# Editing a minibinder against a Catalinimonas DUF2459 protein

The target is a DUF2459 domain-containing protein from Catalinimonas, possibly just one domain of it.

Target sequence: MSANAQDQQIYVVSQGWHSGLVVPSSCIADSLWPEKHDYSEYEHIQIGWGDKDFYQNPGFSIWYGAKAVLWPTKSALQVLGLHQLSNLQYYANETVLLQASQAQYTSLCKFLLTQFQQNDSARFIPLKEGLYQNSHFFLGEQSYYFPKNSNVWTASALKHAGFDLTPIWYQSQRSLLKRMKKEGKLVYSKKE

The binder is a 64-residue minibinder.

Starting sequence: MTDEQEAPLDWLSMLYAALKAAEKAYRRAKENGISPDADYILRRLIETLKKTIKKVIAAYDAEQ

The site has a greasy stretch around target W63, V69 and L70, which meets the binder's second helix. The first helix lies along target W169 and Y170 and the positively charged R174, K178, R179 and K182. Both helices reach target F146.

Every structure and outcome here is a model's prediction, plausible but untested by experiment.

## The start of the first helix

Problem: Does E4→D give the binder better predicted affinity than the starting design has?

Solution: Yes, better affinity is predicted. Binder E4 hydrogen-bonds to target T166 and Y170. The shorter D4 holds Y170 through its own backbone and forms a salt bridge with target K178. Nearby, binder D3 leaves target R179 and K182 for L165 and T166, so the gain may reflect a resettling of the whole helix tip. D4 carries forward into the next round.

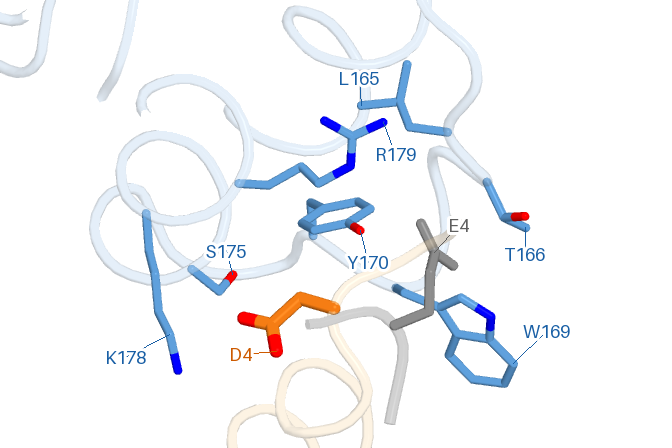
E4→D near target T166, Y170 and K178, with the old side chain gray, the new one orange and target residues blue. In every panel, a dashed line is a polar contact in that particular model; a bond that most other predictions lack is treated as absent in the text.

Problem: Do D3→V and E63→L strengthen predicted binding?

Solution: No, predicted binding stays about the same. Binder D3 hydrogen-bonds to target T166 and Y170, whereas V3 finds no lasting partner, and D4's salt bridge goes too. Binder residue 63, in a loop, only grazes target W169 either way. The lost contacts seem dispensable, and neither edit is kept.

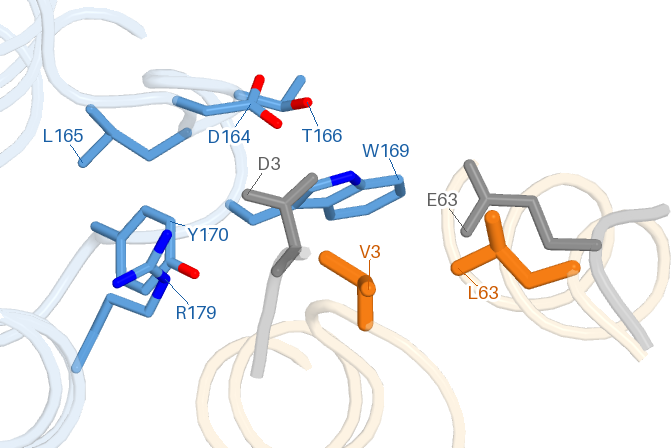
D3→V and E63→L, with target T166, W169 and Y170.

## Where the two helices meet the target

Problem: Does I41→N leave predicted binding better or worse than in the best design so far?

Solution: Much worse. Binder I41, on the second helix, rests against target W63, while N41 lies against L70 instead. A polar amide is probably a poor substitute for a hydrocarbon beside that aromatic ring. I41 stays.

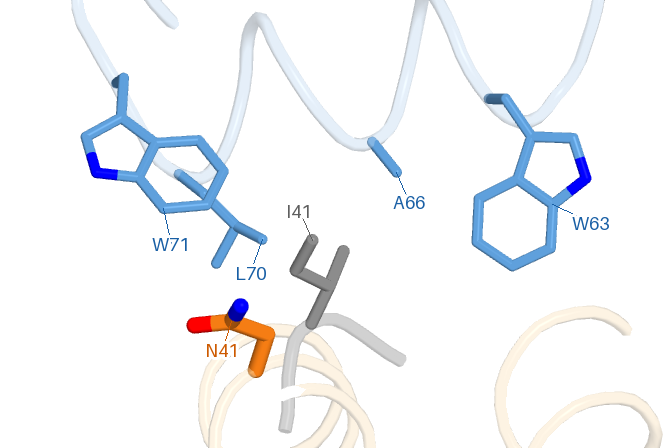
I41→N among target W63, A66, L70 and W71.

Problem: Compared with the best design so far, does the version with A7→R and R44→K have improved predicted binding?

Solution: No, predicted binding declines sharply. Binder A7 tucks against target W169 and Y170, and binder R44 lies along L70. The model cannot place the variant reliably. A long, charged arginine may not fit where alanine sits, though the lysine could also contribute. Both are dropped.

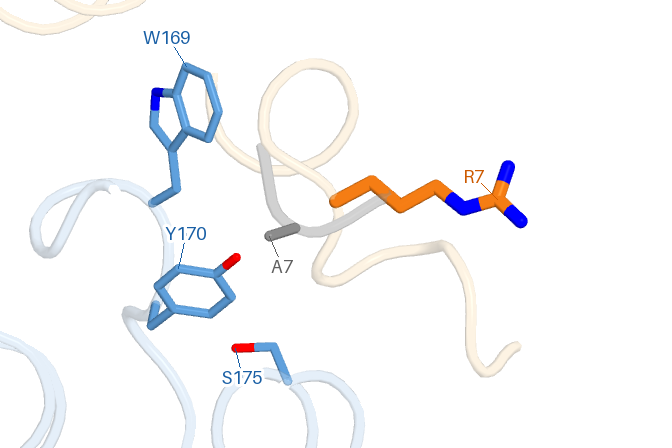
A7→R beside target W169, Y170 and S175.

Problem: What happens to predicted binding with A21→R?

Solution: It stays put. Binder A21, farther along the first helix, has no persistent target contact, and R21 merely brushes target F60. There is probably room for arginine here but little for it to do, and A21 remains.

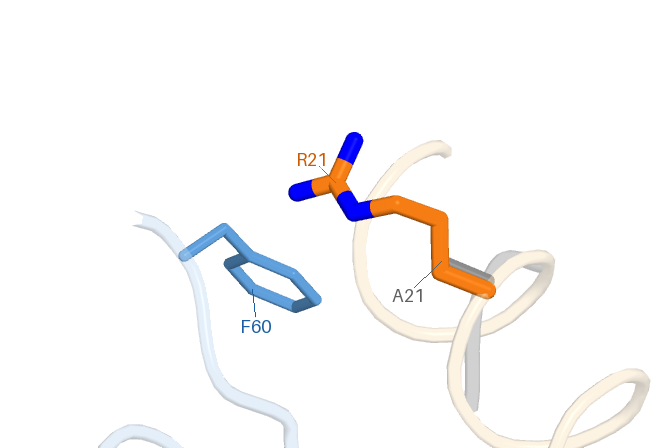
A21→R near target F60.

Problem: What does W11→L do to predicted affinity?

Solution: It lowers it greatly. Binder W11 spreads its rings across target P147, I168, W169 and Q171. With L11, no convincing binding arrangement emerges. Leucine is also hydrophobic, so the size and flat shape of tryptophan likely matter. W11 stays.

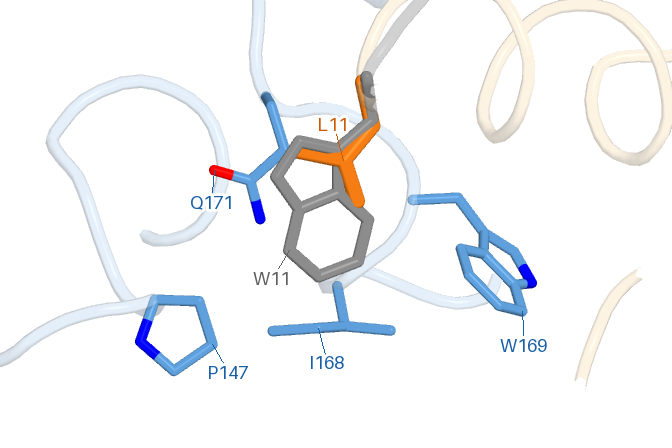
W11→L overlaid on the earlier design, with target P147, I168, W169 and Q171.

Problem: Do L42→T and L45→M give better predicted affinity than the best design so far has?

Solution: No, far poorer affinity is predicted. Binder L42 meets target W63, and binder L45 nestles among I62, A66 and V69. The variant's position on the target is uncertain. Threonine is smaller and more polar, and methionine more flexible, so either might loosen this greasy patch. Both leucines remain.

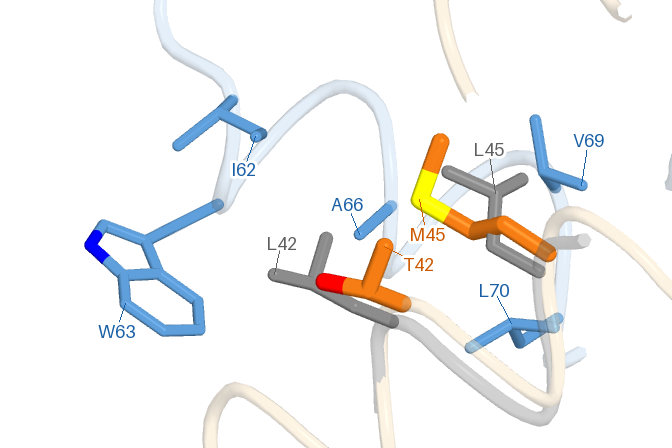
L42→T and L45→M facing target I62, W63, A66 and V69.

## The first helix and its charged neighbours

Problem: Do D3→E and L15→K strengthen predicted binding?

Solution: No, predicted binding gets much weaker, and the model finds no dependable fit. Glutamate lengthens the binder acid beside target T166 and Y170. Lysine puts a charge in place of binder L15, which lies against target F146 in the starting design. That looks the harsher change, but this round cannot separate them. Neither is kept.

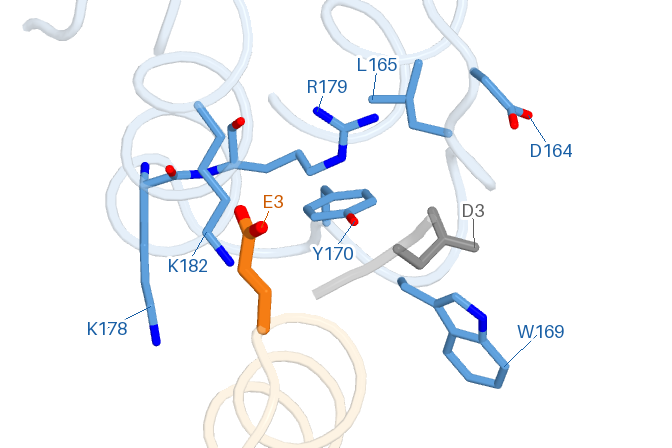
D3→E overlaid on the earlier design, near target L165, Y170 and R179.

Problem: Do D3→H and E6→S leave predicted binding better or worse?

Solution: Much worse. Binder D3 hydrogen-bonds to target T166 and Y170, and binder E6 pairs with K178. The variant has no well-defined placement. Removing both acids beside a positively charged surface may be costly, or histidine may fit badly. Both edits are discarded.

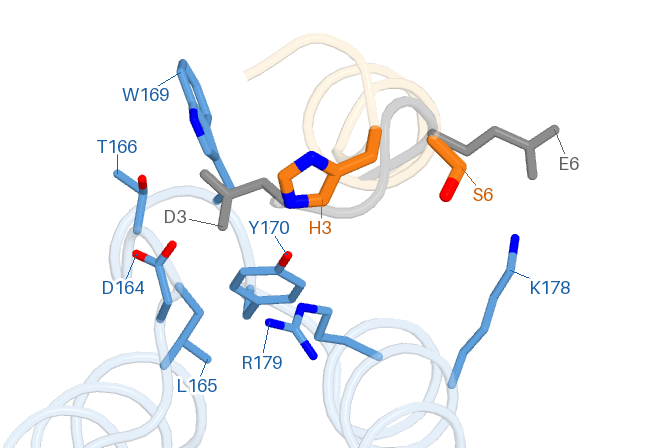
D3→H and E6→S overlaid on the earlier design, with target T166, Y170 and K178.

Problem: Against the best design so far, does the version with D3→P and P8→M have improved predicted binding?

Solution: Yes, predicted binding improves greatly. Binder P3 gives up aspartate's grip on target T166, leans on R179 and hydrogen-bonds to Y170 through its backbone. Binder M8 meets target W169, as P8 does. Binder D4 trades its K178 salt bridge for hydrogen bonds to T166 and Y170 and contact with W169.

Proline suits the start of a helix but disrupts one farther in, and methionine can mould itself to an aromatic ring. Either edit could explain the gain, and both carry forward.

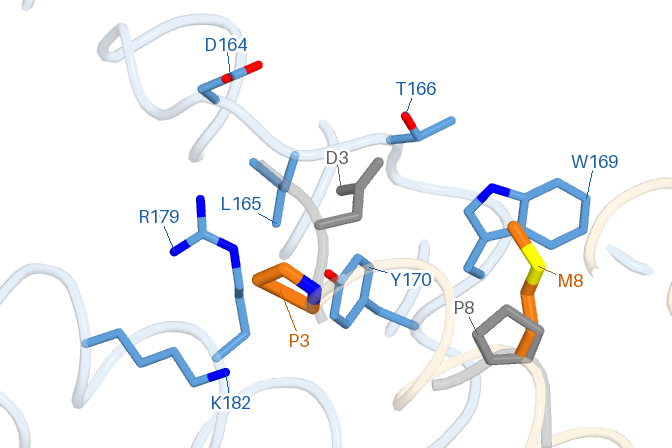
D3→P and P8→M with target T166, W169, Y170 and R179.

## The faces around W169 and V69

Problem: What happens to predicted binding with M8→L and L45→V?

Solution: It decreases. Binder L8 still meets target W169, while the shorter V45 keeps V69 but exchanges A66 for L70. Binder D4 loses its hydrogen bond to T166, and E6 its salt bridge with K182. Either new shape could unsettle the fit, and neither is kept.

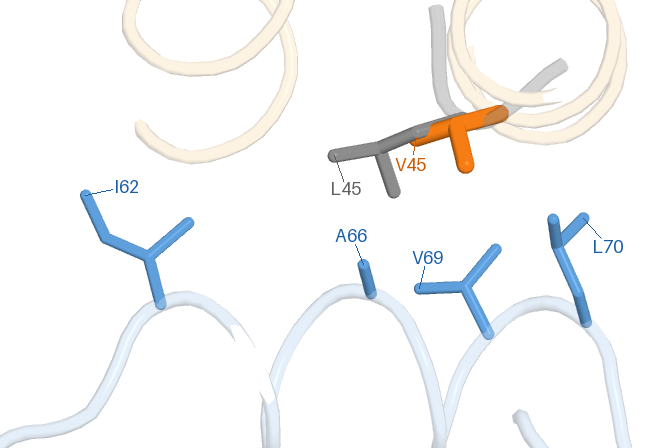
L45→V among target I62, A66, V69 and L70.

Problem: What do P3→I and W11→Y do to predicted affinity?

Solution: They lower it. Binder I3 touches target R179 and K182 but lacks the backbone hydrogen bond to Y170. Binder Y11 keeps W169 and Q171 but no longer reaches P147. A smaller ring covering less surface would fit the leucine result, although I3 may share the cost. P3 and W11 stay.

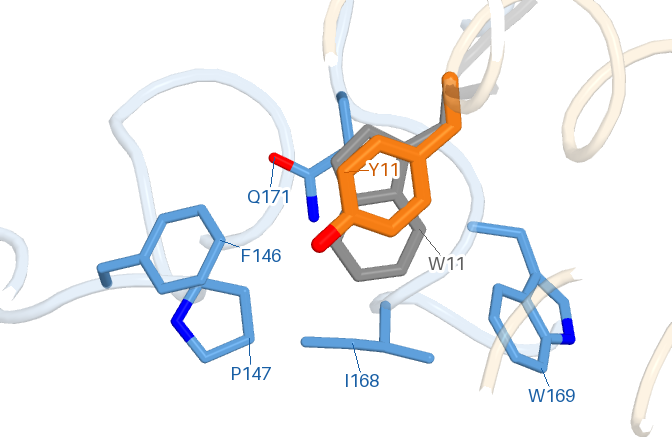
W11→Y beside target P147, W169 and Q171.

Problem: Do W11→T and I41→V give better predicted affinity than the best design so far has?

Solution: No, predicted affinity is far poorer. Binder W11 covers target P147, W169 and Q171, and binder I41 now contacts W63, L70 and W71. With both shortened, the model settles on no trustworthy complex. Given the leucine result, losing tryptophan could be enough, so valine's own effect is unknown. Both are dropped.

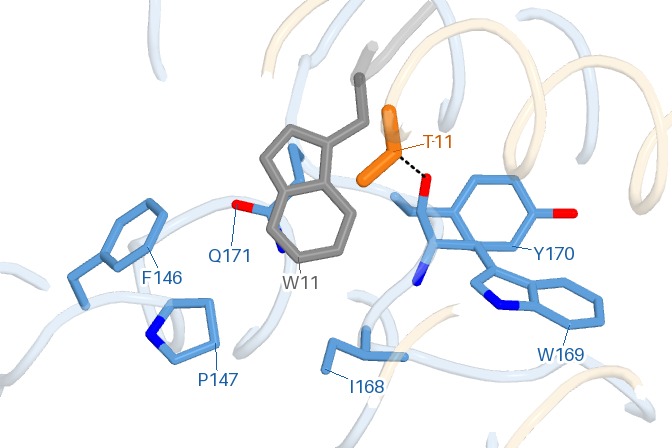
W11→T near target F146, P147, W169 and Q171.

## The edges of the interface

Problem: Do P3→Q and A25→L strengthen predicted binding?

Solution: No, predicted binding stays about the same. Binder Q3 gives up the backbone bond to target Y170, but hydrogen-bonds to R179 and touches K182. Binder residue 25 only skims target I62 in either form. Proline therefore seems replaceable here. The best design so far is unchanged.

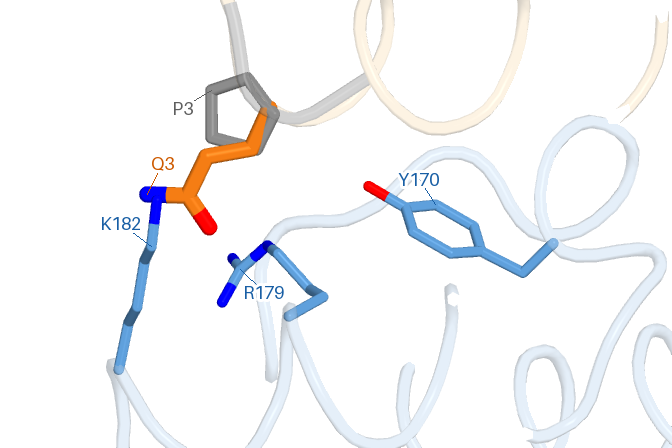
P3→Q beside target Y170, R179 and K182.

Problem: Does S35→T leave predicted binding better or worse?

Solution: Neither, as it looks about equal. Binder residue 35 sits in the loop between the helices and makes no lasting target contact in either form, so the added methyl group probably has nothing to engage. S35 remains.

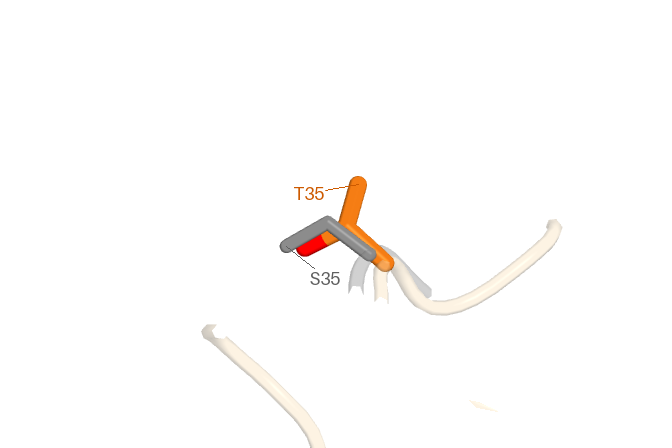
S35→T, with no target residue close enough to draw.

Problem: Compared with the best design so far, does the S13→G version have improved predicted binding?

Solution: No, predicted binding is on a par. Neither serine nor glycine at this first-helix position holds on to the target. Elsewhere, binder D10 gains a hydrogen bond to target S172 and I41 loses touch with W71, with no evident net effect. S13 stays.

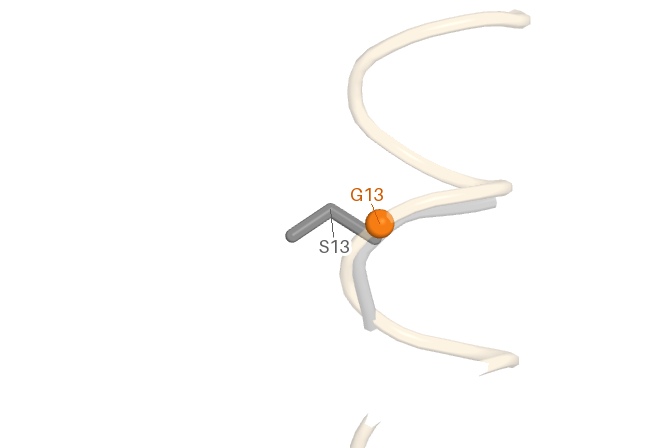
S13→G, with no target residue near enough to show.

## The contacts with W169 and F146

Problem: What happens to predicted binding with M8→L and T52→V?

Solution: It decreases. Binder L8 still meets target W169, and V52 meets F146 as T52 does, so the direct contacts explain little. As in the other L8 variant, binder D4 loses its bond to T166 and E6 its bridge to K182. That repetition suggests branched leucine fits less well than methionine, though it is never tried alone. Neither edit is kept.

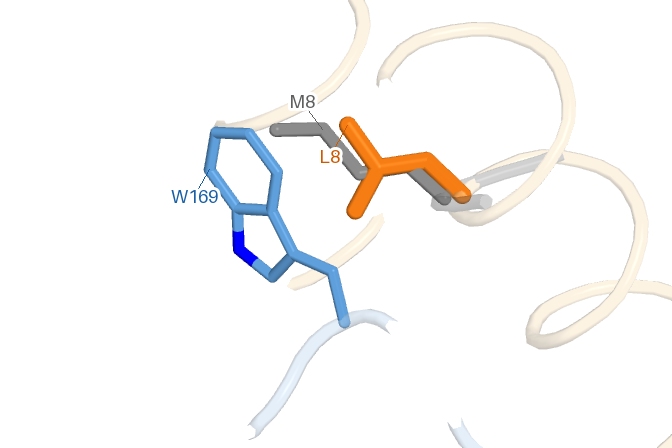
M8→L against target W169.

## What this target wants

The best design overall carries D3→P, E4→D and P8→M, and is predicted to bind far better than the start, with a confidently modelled interface.

Final sequence: MTPDQEAMLDWLSMLYAALKAAEKAYRRAKENGISPDADYILRRLIETLKKTIKKVIAAYDAEQ

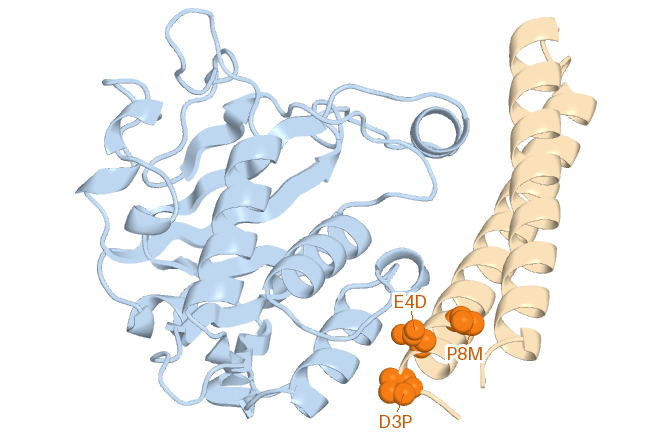
The whole final complex, with the target pale blue, the binder pale orange and side chains that differ from the start as orange spheres.

The predictions favor surrounding target W169. Binder W11 has the clearest support, since every variant replacing it fares worse. Small A7 and flexible M8 sit alongside, with V56 and A59 joining from the second helix.

They also favor hydrophobic side chains on the greasy stretch, with binder I41 against target W63 and L45 against A66 and V69. Binder T48 and T52 cover target F146.

At the polar end, the model prefers aspartate to glutamate at binder position 4, while the acids E6 and D10 pair with target K178, K182 and R174. Position 3 accepts proline or, apparently, glutamine. The edits tried at positions 13, 21, 25, 35 and 63 appear to matter little.

Above all, the predictions argue against shrinking W11 or putting a polar amide at 41. With less certainty, because these edits come in pairs, they discourage a bulky charge at 7, lysine at 15, leucine at 8, removing the acid at 6, and replacing the leucines at 42 and 45.